How does a binder grip a surface where a helix, a loop and a strand edge offer a few hydrophobic side chains among acidic groups and exposed backbone? Covering the oily parts is favorable, but polar groups buried along with them lose their water and need new partners. This is the problem posed by a site on a putative bacterial pterin-4-alpha-carbinolamine dehydratase.

The target sequence is: MASDTEPLHERHSVKYEPGTSPLSSHEVGQLLEQVDGWTVEDSDGHMRLTKRIKFKGFLPAVDFVTKIAPIAEAEGHHPDLEVGYGYVTVHLFTHAANGLTDNDFILAAKIDRLLTKS

The starting binder is a nanobody: QVQLQESGGGLVQPGGSLRLSCAASGFTSSNYYMSWVRQAPGEGREWVSYISLPDGETYYADSVKGRFTIARDNVKNTLYLLMDSLKSDDTAVYYCARAFIIKTKKDIQLFYLVWGQGTQVTVSS

The two are predicted to dock like this:
């Protein structure tokens, strides 16, 4: 179990069993401090974490998705992605909890690191 | 940790103006909203205005729209509420708060994480 002082992008997702309790709104608010540009949405009765990222054209947007893919596979936790001309929208949600867990914020932080690298 | 300190409250006559300030420290993320919330004696807290830190968009309650202006100074890390045309109904303790939003289909909910100490505004006729 990762410590509270470990940066989110260095932590690793754990598999949750169906029926796991999602994070409380207070816990969500605390974790939001460690990620950037993400919005919390209530979508069809469960919370999800969403970020829209702009690019100059379609190919850079697709390239970004190809960089997310191996990170998500390594974590065993996967986003829903929308790709269009000049944008990628990332949606994170934990089905087992019917809401948000630390796994969603861990992946969000790793995605944020892609945006700060060359 | 984010810390918030309000100032600028006081006694003012109807039709008068005040500028409230909220000094904020410890910001590390652009995900958050800053809000002014007021509480009149014996009443619940009433949302007044908020500003989105990511894009600077401003929002106002109907009761203050056209009279109050929310603004920020990113250099000083300070939030302002400029209050004009004050009425007796504006008498309240005014709190600065840091919040995140939860977007629903048609609504936005603010969840307040950090509150300031409050500053008293009294509009006396």
């Amino acid at each position: 179990m990762a410590s509270d002082t470990e940066p989110l992008h260095e932590r690793h997702s754990v598999k949750y069993e169906p029926g796991t309790s999602p994070l409380s709104s207070h816990e969500v608010g605390q974790l939001l401090e460690q990620v950037d540009g993400w919005t919390v949405e209530d979508s069809d009765g469960h919370m999800r974490l969403t970020k829209r990222i702009k690019f100059k054209g379609f190919l850079p947007a697709v390239d970004f998705v190809t960089k997310i893919a191996p990170i998500a596979e390594a974590e065993g936790h996967h986003p829903d992605l929308e790709v269009g001309y000049g944008y990628v929208t990332v949606h994170l949600f934990t089905h087992a909890a019917n809401g948000l867990t630390d796994n969603d914020f861990i992946l969000a932080a790793k995605i944020d690191r892609l945006l700060t690298k060359s | 940790q984010v810390q918030l300190q309000e100032s600028g409250g006081g006694l003012v006559q109807p039709g008068g103006s005040l500028r409230l300030s909220c000094a904020a420290s410890g910001f590390t993320s652009s995900n958050y909203y800053m809000s002014w919330v007021r509480q009149a004696p014996g009443e619940g807290r009433e949302w007044v205005s908020y500003i989105s830190l990511p894009d600077g968009e401003t929002y106002y309650a109907d009761s203050v729209k056209g009279r109050f202006t929310i603004a920020r100074d990113n250099v000083k890390n300070t939030l302002y509420l400029l209050m004009d045309s004050l009425k007796s109904d504006d008498t309240a303790v005014y709190y600065c708060a840091r919040a995140f939003i939860i977007k629903t289909k048609k609504d936005i909910q603010l969840f307040y994480l950090v509150w300031g100490q409050g500053t008293q505004v009294t509009v006396s006729s």

Residues are numbered sequentially along each chain, not by an antibody scheme. All structures and binding changes here are computed, not measured.

At the start, the nanobody's CDR1 loop meets target residues from the helix into the loop ending at W38, while CDR3 spans the helix (S25 to E33) and the strand around V40. Each design makes swaps in the template, the best binder so far.

What does F100W do in the binder's CDR3? Predicted binding is about the same, so the template stays. F100 lies against target S25, V28, G29, L32 and V40. Tryptophan covers the same patch and adds a hydrogen bond to the S25 backbone, but binder F111 loses touch with target H26. The gain and loss may cancel.

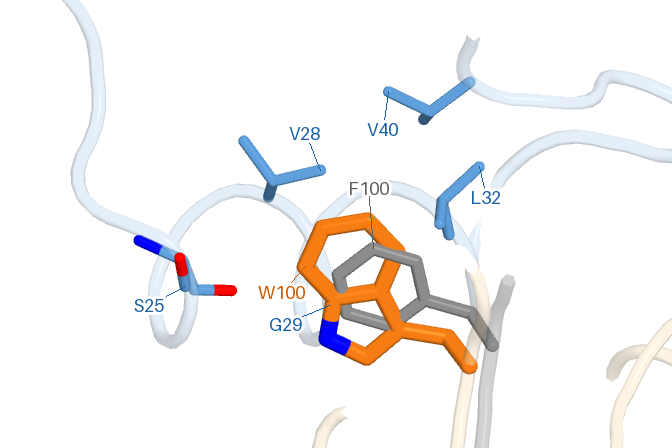
F100W, with the old side chain gray, the new one orange, and target S25, V28, G29, L32 and V40 blue. In every panel, a dashed line is a polar contact in that particular model; only those that persist from model to model count as bonds in the text.

How about Y32L together with F100Q? Predicted binding is far weaker, and no reliable arrangement of the complex emerges. In the template, binder Y32 rests on target L32 and E33 and hydrogen-bonds to the helix backbone, while F100 covers the neighboring hydrophobic patch. Removing both rings probably strips away much of that packing, though their shares cannot be separated.

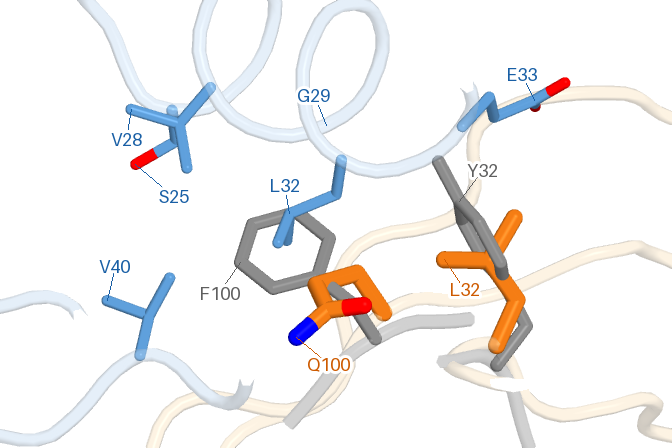
Y32L and F100Q beside target S25, V28, G29, L32, E33 and V40.

What happens with K103I, where CDR3 runs along the target strand? Predicted binding is stronger, and this becomes the template. Lysine leans on target T39 and E41 while its backbone pairs with those of V40 and D42. Isoleucine keeps the pairing and adds no new contact, so the contacts leave the gain unexplained.

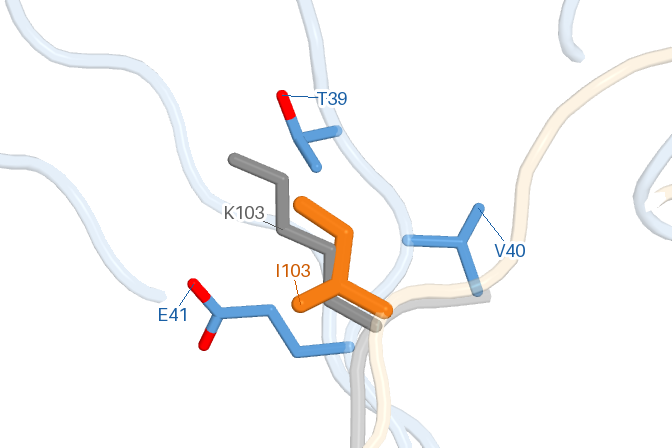
K103I beside target T39, V40 and E41.

What if CDR3 takes R98I, I102L and K105Q at once? The design is predicted to bind much more weakly and cannot be placed with confidence. In the template, R98 forms a salt bridge with target E33, I102 sits against target V40, and K105 only grazes target D42 and S43. Losing the charge pair or reshaping the strand contact could each contribute.

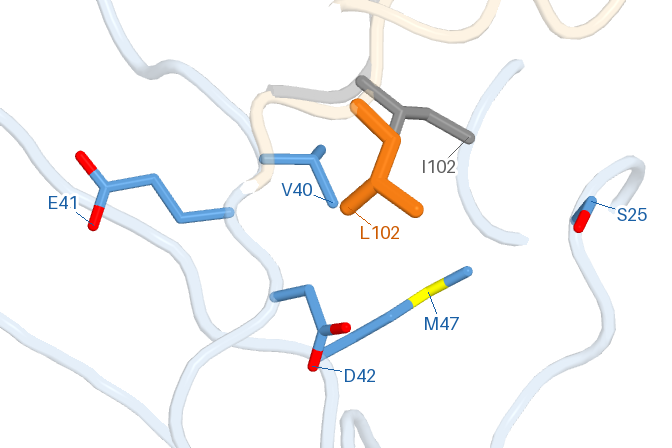
I102L near target V40, E41, D42 and M47.

How does F100W fare alongside L113D? Predicted binding weakens sharply, leaving the binder's position uncertain. Binder L113 normally lies over target G29, where the lack of a side chain lets it approach the helix closely. Since F100W alone is neutral in the starting binder, suspicion falls on aspartate, whose charge is costly to bury.

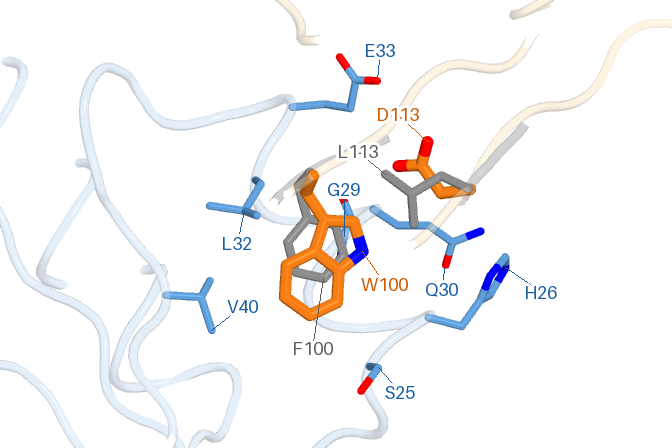
F100W and L113D, laid onto the template's pose, near target H26, G29, L32, E33 and V40.

What follows from N31R in CDR1 with K105D in CDR3? Much weaker binding is predicted, without a dependable pose. The small amide of binder N31 hydrogen-bonds to the backbone of target L32, V35, G37 and W38, a fit that long arginine is unlikely to reproduce. K105D may also hurt by bringing a negative charge toward target D42.

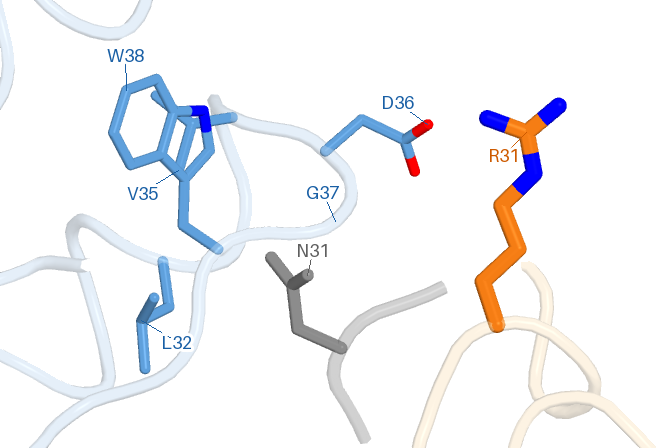
N31R, laid onto the template's pose, near target L32, V35, D36, G37 and W38.

What does I103L, a swap between isomers, do to the binder? Predicted binding is far weaker, and the model finds no convincing placement. I103 pairs its backbone with target V40 and D42. Leucine branches farther from the backbone and might disturb that pairing, but unbranched lysine supports it too, so the size of the loss has no clear explanation.

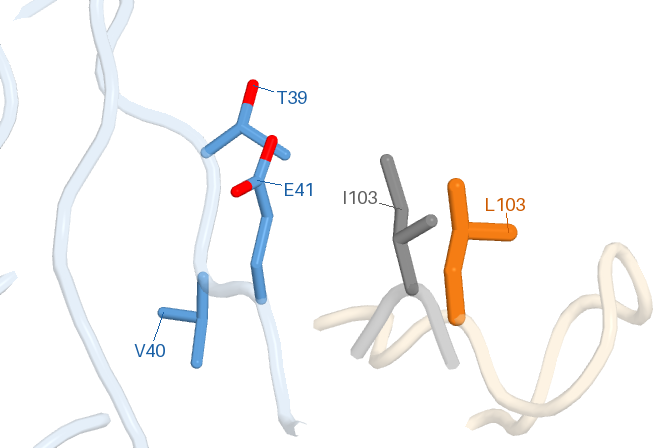
I103L, laid onto the template's pose, beside target T39, V40 and E41.

And if F100W, I103R and F111P arrive together? Predicted binding becomes much weaker, with no trustworthy structure to inspect. The template's F111 covers target S25 and H26. Proline removes that aromatic surface and restricts the backbone, which could reshape CDR3, although this design cannot single it out.

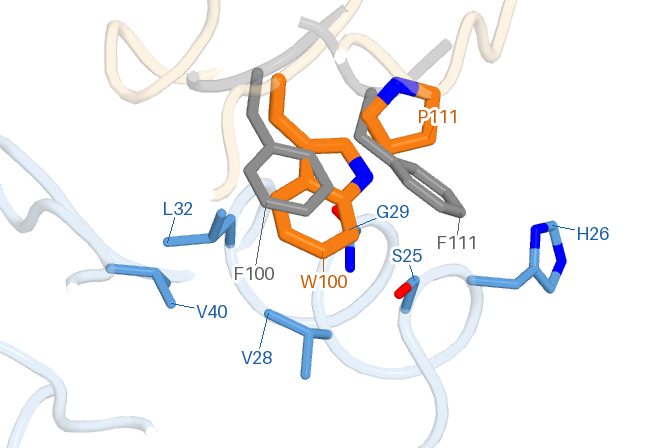
F100W and F111P near target S25, H26, V28, G29, L32 and V40.

What comes of Y32F and M34L in CDR1? Predicted binding strengthens, and both swaps enter the template. Binder F32 still rests on target L32 and E33, but without a hydroxyl it gives up the hydrogen bonds to the G29 and E33 backbone. Perhaps those bonds never repay the cost of taking the hydroxyl out of water. Binder position 34 has no lasting target contact before or after, yet it could contribute by shaping the loop.

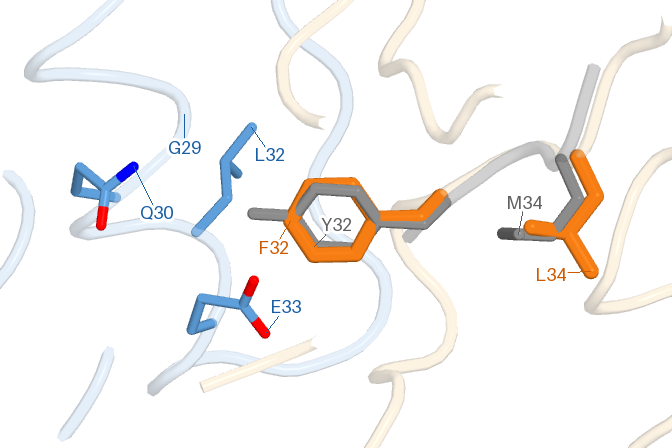
Y32F and M34L with target G29, Q30, L32 and E33.

Where do F32Q, I103K and F111T take the binder? Its predicted binding is far weaker, and its placement is unresolved. Polar side chains replace the ring on target L32 and E33 and the ring on target S25 and H26, while position 103 reverts to the less favored lysine. Lost packing at both ends of the helix is a plausible cause.

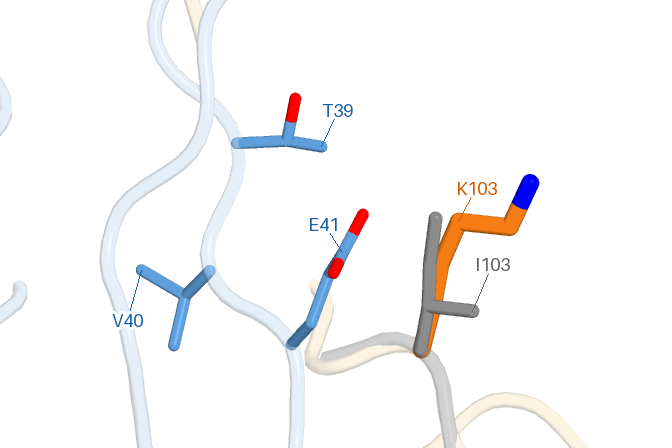
I103K beside target T39, V40 and E41.

How does CDR1 respond to F27P, S30Y and F32K? Predicted binding is weaker. Binder position 27 loses its faint contact with target E33. Y30 leans on target D36 but lacks serine's hydrogen bonds to D36 and the G37 backbone, and K32 merely brushes target L32 and E33. Any of these losses could matter.

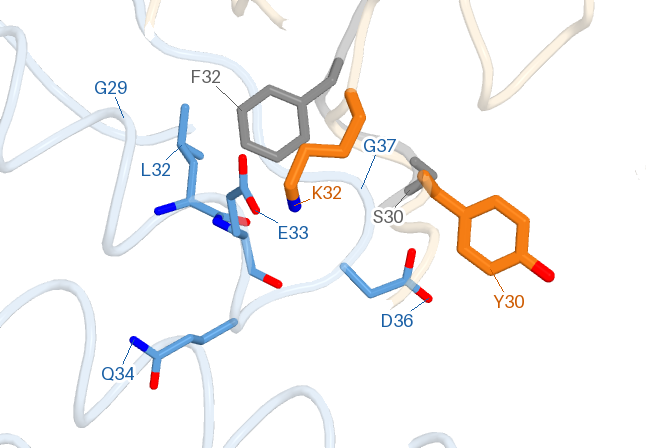
S30Y and F32K near target L32, E33, D36 and G37.

What about S29Y, R98H and F111Y? Stronger binding is predicted, and all three are carried forward. Binder Y29 has no stable target contact, H98 gives up the salt bridge and only grazes target E33, and Y111 keeps the packing on target S25 and H26. Meanwhile, the backbone of binder T28 gains a hydrogen bond to E33. Removing arginine may free that glutamate to engage CDR1, but no swap is tested alone.

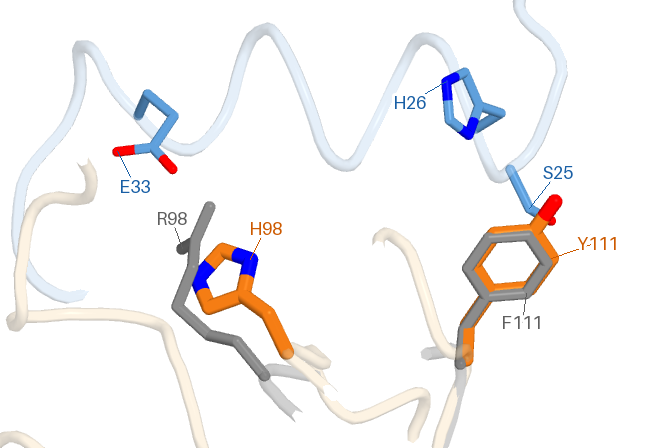
R98H and F111Y with target S25, H26 and E33.

What is the effect of F27H, at the edge of the interface? Predicted binding weakens. Binder F27 only skims target E33, and histidine makes no persistent contact. Nearby, however, binder T28 loses its hydrogen bonds to E33 and binder S30 loses its bond to the target V35 backbone, despite some new packing elsewhere. Phenylalanine seems to help by holding CDR1 in shape.

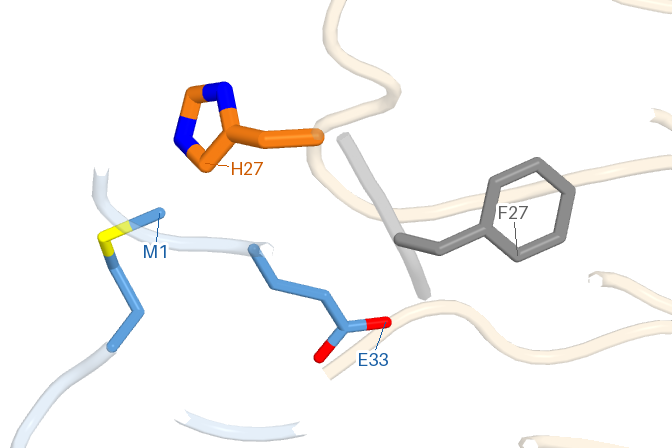
F27H with target M1 and E33.

How does the binder take L113E on its own? Predicted binding is much weaker. Leucine lies against target H26 and G29, whereas glutamate puts a negative charge close to target E33. The binder shifts, and its T28 and S30 lose their hydrogen bonds to target E33 and V35, respectively. Repulsion is a likely contributor.

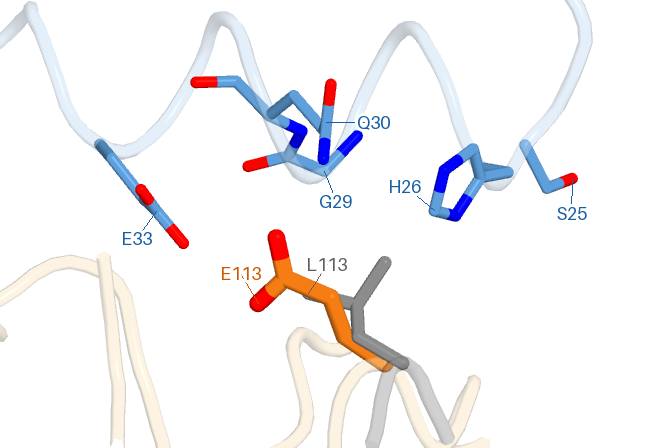
L113E near target H26, G29, Q30 and E33.

What about the uncharged swap L113T? It also gives far weaker predicted binding. The shorter threonine hardly reaches target G29 and no longer covers H26, and binder T28 again loses its bonds to target E33. Charge therefore seems to be only part of the story, with leucine's reach and hydrophobic surface probably mattering too.

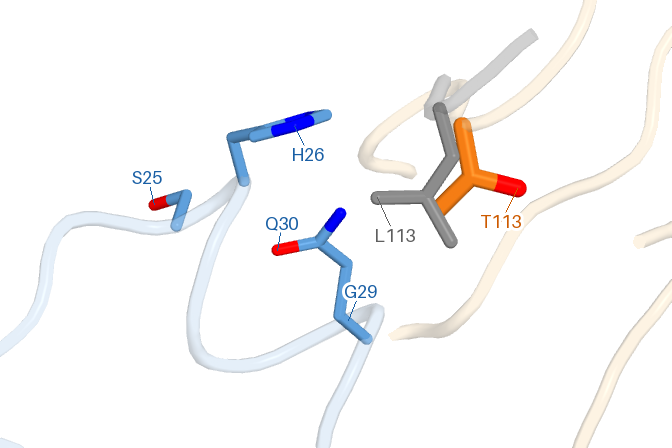
L113T near target S25, H26, G29 and Q30.

What results from D107G, Y111V and L113D in CDR3? Predicted binding is far weaker. Binder V111 keeps just a trace of contact with target S25, while D113 touches target G29 and makes a backbone hydrogen bond to H26. Position 107 has no regular contact either way. Some packing appears elsewhere, but binder S30 and N31 lose hydrogen bonds to target V35 and L32. Thinner coverage of the helix may loosen both loops.

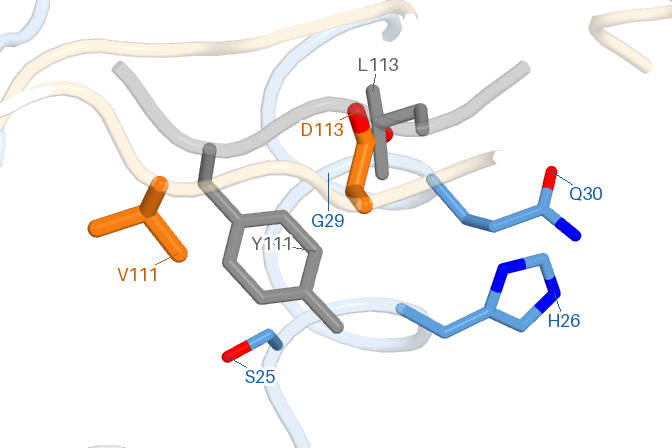
Y111V and L113D near target S25, H26, G29 and Q30.

What does I103R do alone? Predicted binding is essentially unchanged, and the template keeps isoleucine. Arginine loses the packing against target T39 but preserves the backbone pairing with V40 and D42. Because a long, charged residue matches isoleucine here, neither hydrophobicity nor branching alone explains this position's preferences.

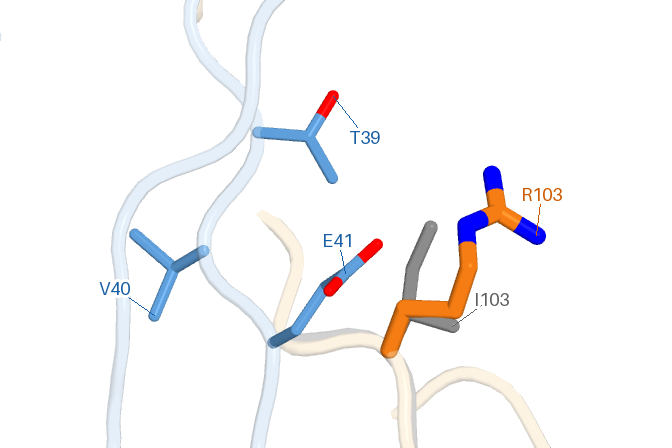
I103R beside target T39, V40 and E41.

The best design overall carries S29Y, Y32F, M34L, R98H, K103I and F111Y. Its predicted binding is far stronger than that of the starting nanobody, with moderate confidence in the modelled interface.

Its sequence is: QVQLQESGGGLVQPGGSLRLSCAASGFTYSNFYLSWVRQAPGEGREWVSYISLPDGETYYADSVKGRFTIARDNVKNTLYLLMDSLKSDDTAVYYCAHAFIIITKKDIQLYYLVWGQGTQVTVSS

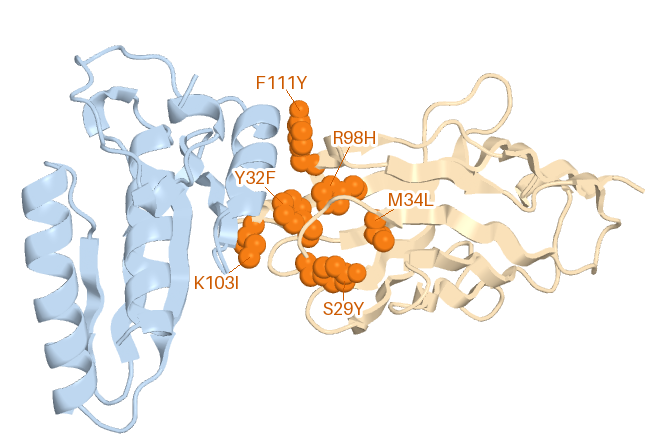
The final complex, with the target pale blue, the binder pale orange, and side chains that differ from the start as orange spheres.

So what does this target want? The predictions favor broad, uncharged side chains over its helix: phenylalanine at binder position 32, phenylalanine or tryptophan at 100, tyrosine or phenylalanine at 111, and leucine at 113. In CDR1 they favor small polar residues, with T28 bonding to target E33, S30 to target V35 and D36, and N31 to the backbone where the helix gives way to the loop, all apparently supported by binder F27. Along the strand, binder I102 covers target V40, and position 103 pairs with the target backbone, best as isoleucine or arginine. A salt bridge from binder position 98 appears dispensable.

The predictions disfavor acidic residues or threonine at binder position 113, leucine at 103 and histidine at 27. They also go against designs that remove the aromatic rings over the helix or enlarge the binder's S30 or N31, though that evidence comes only from combined swaps.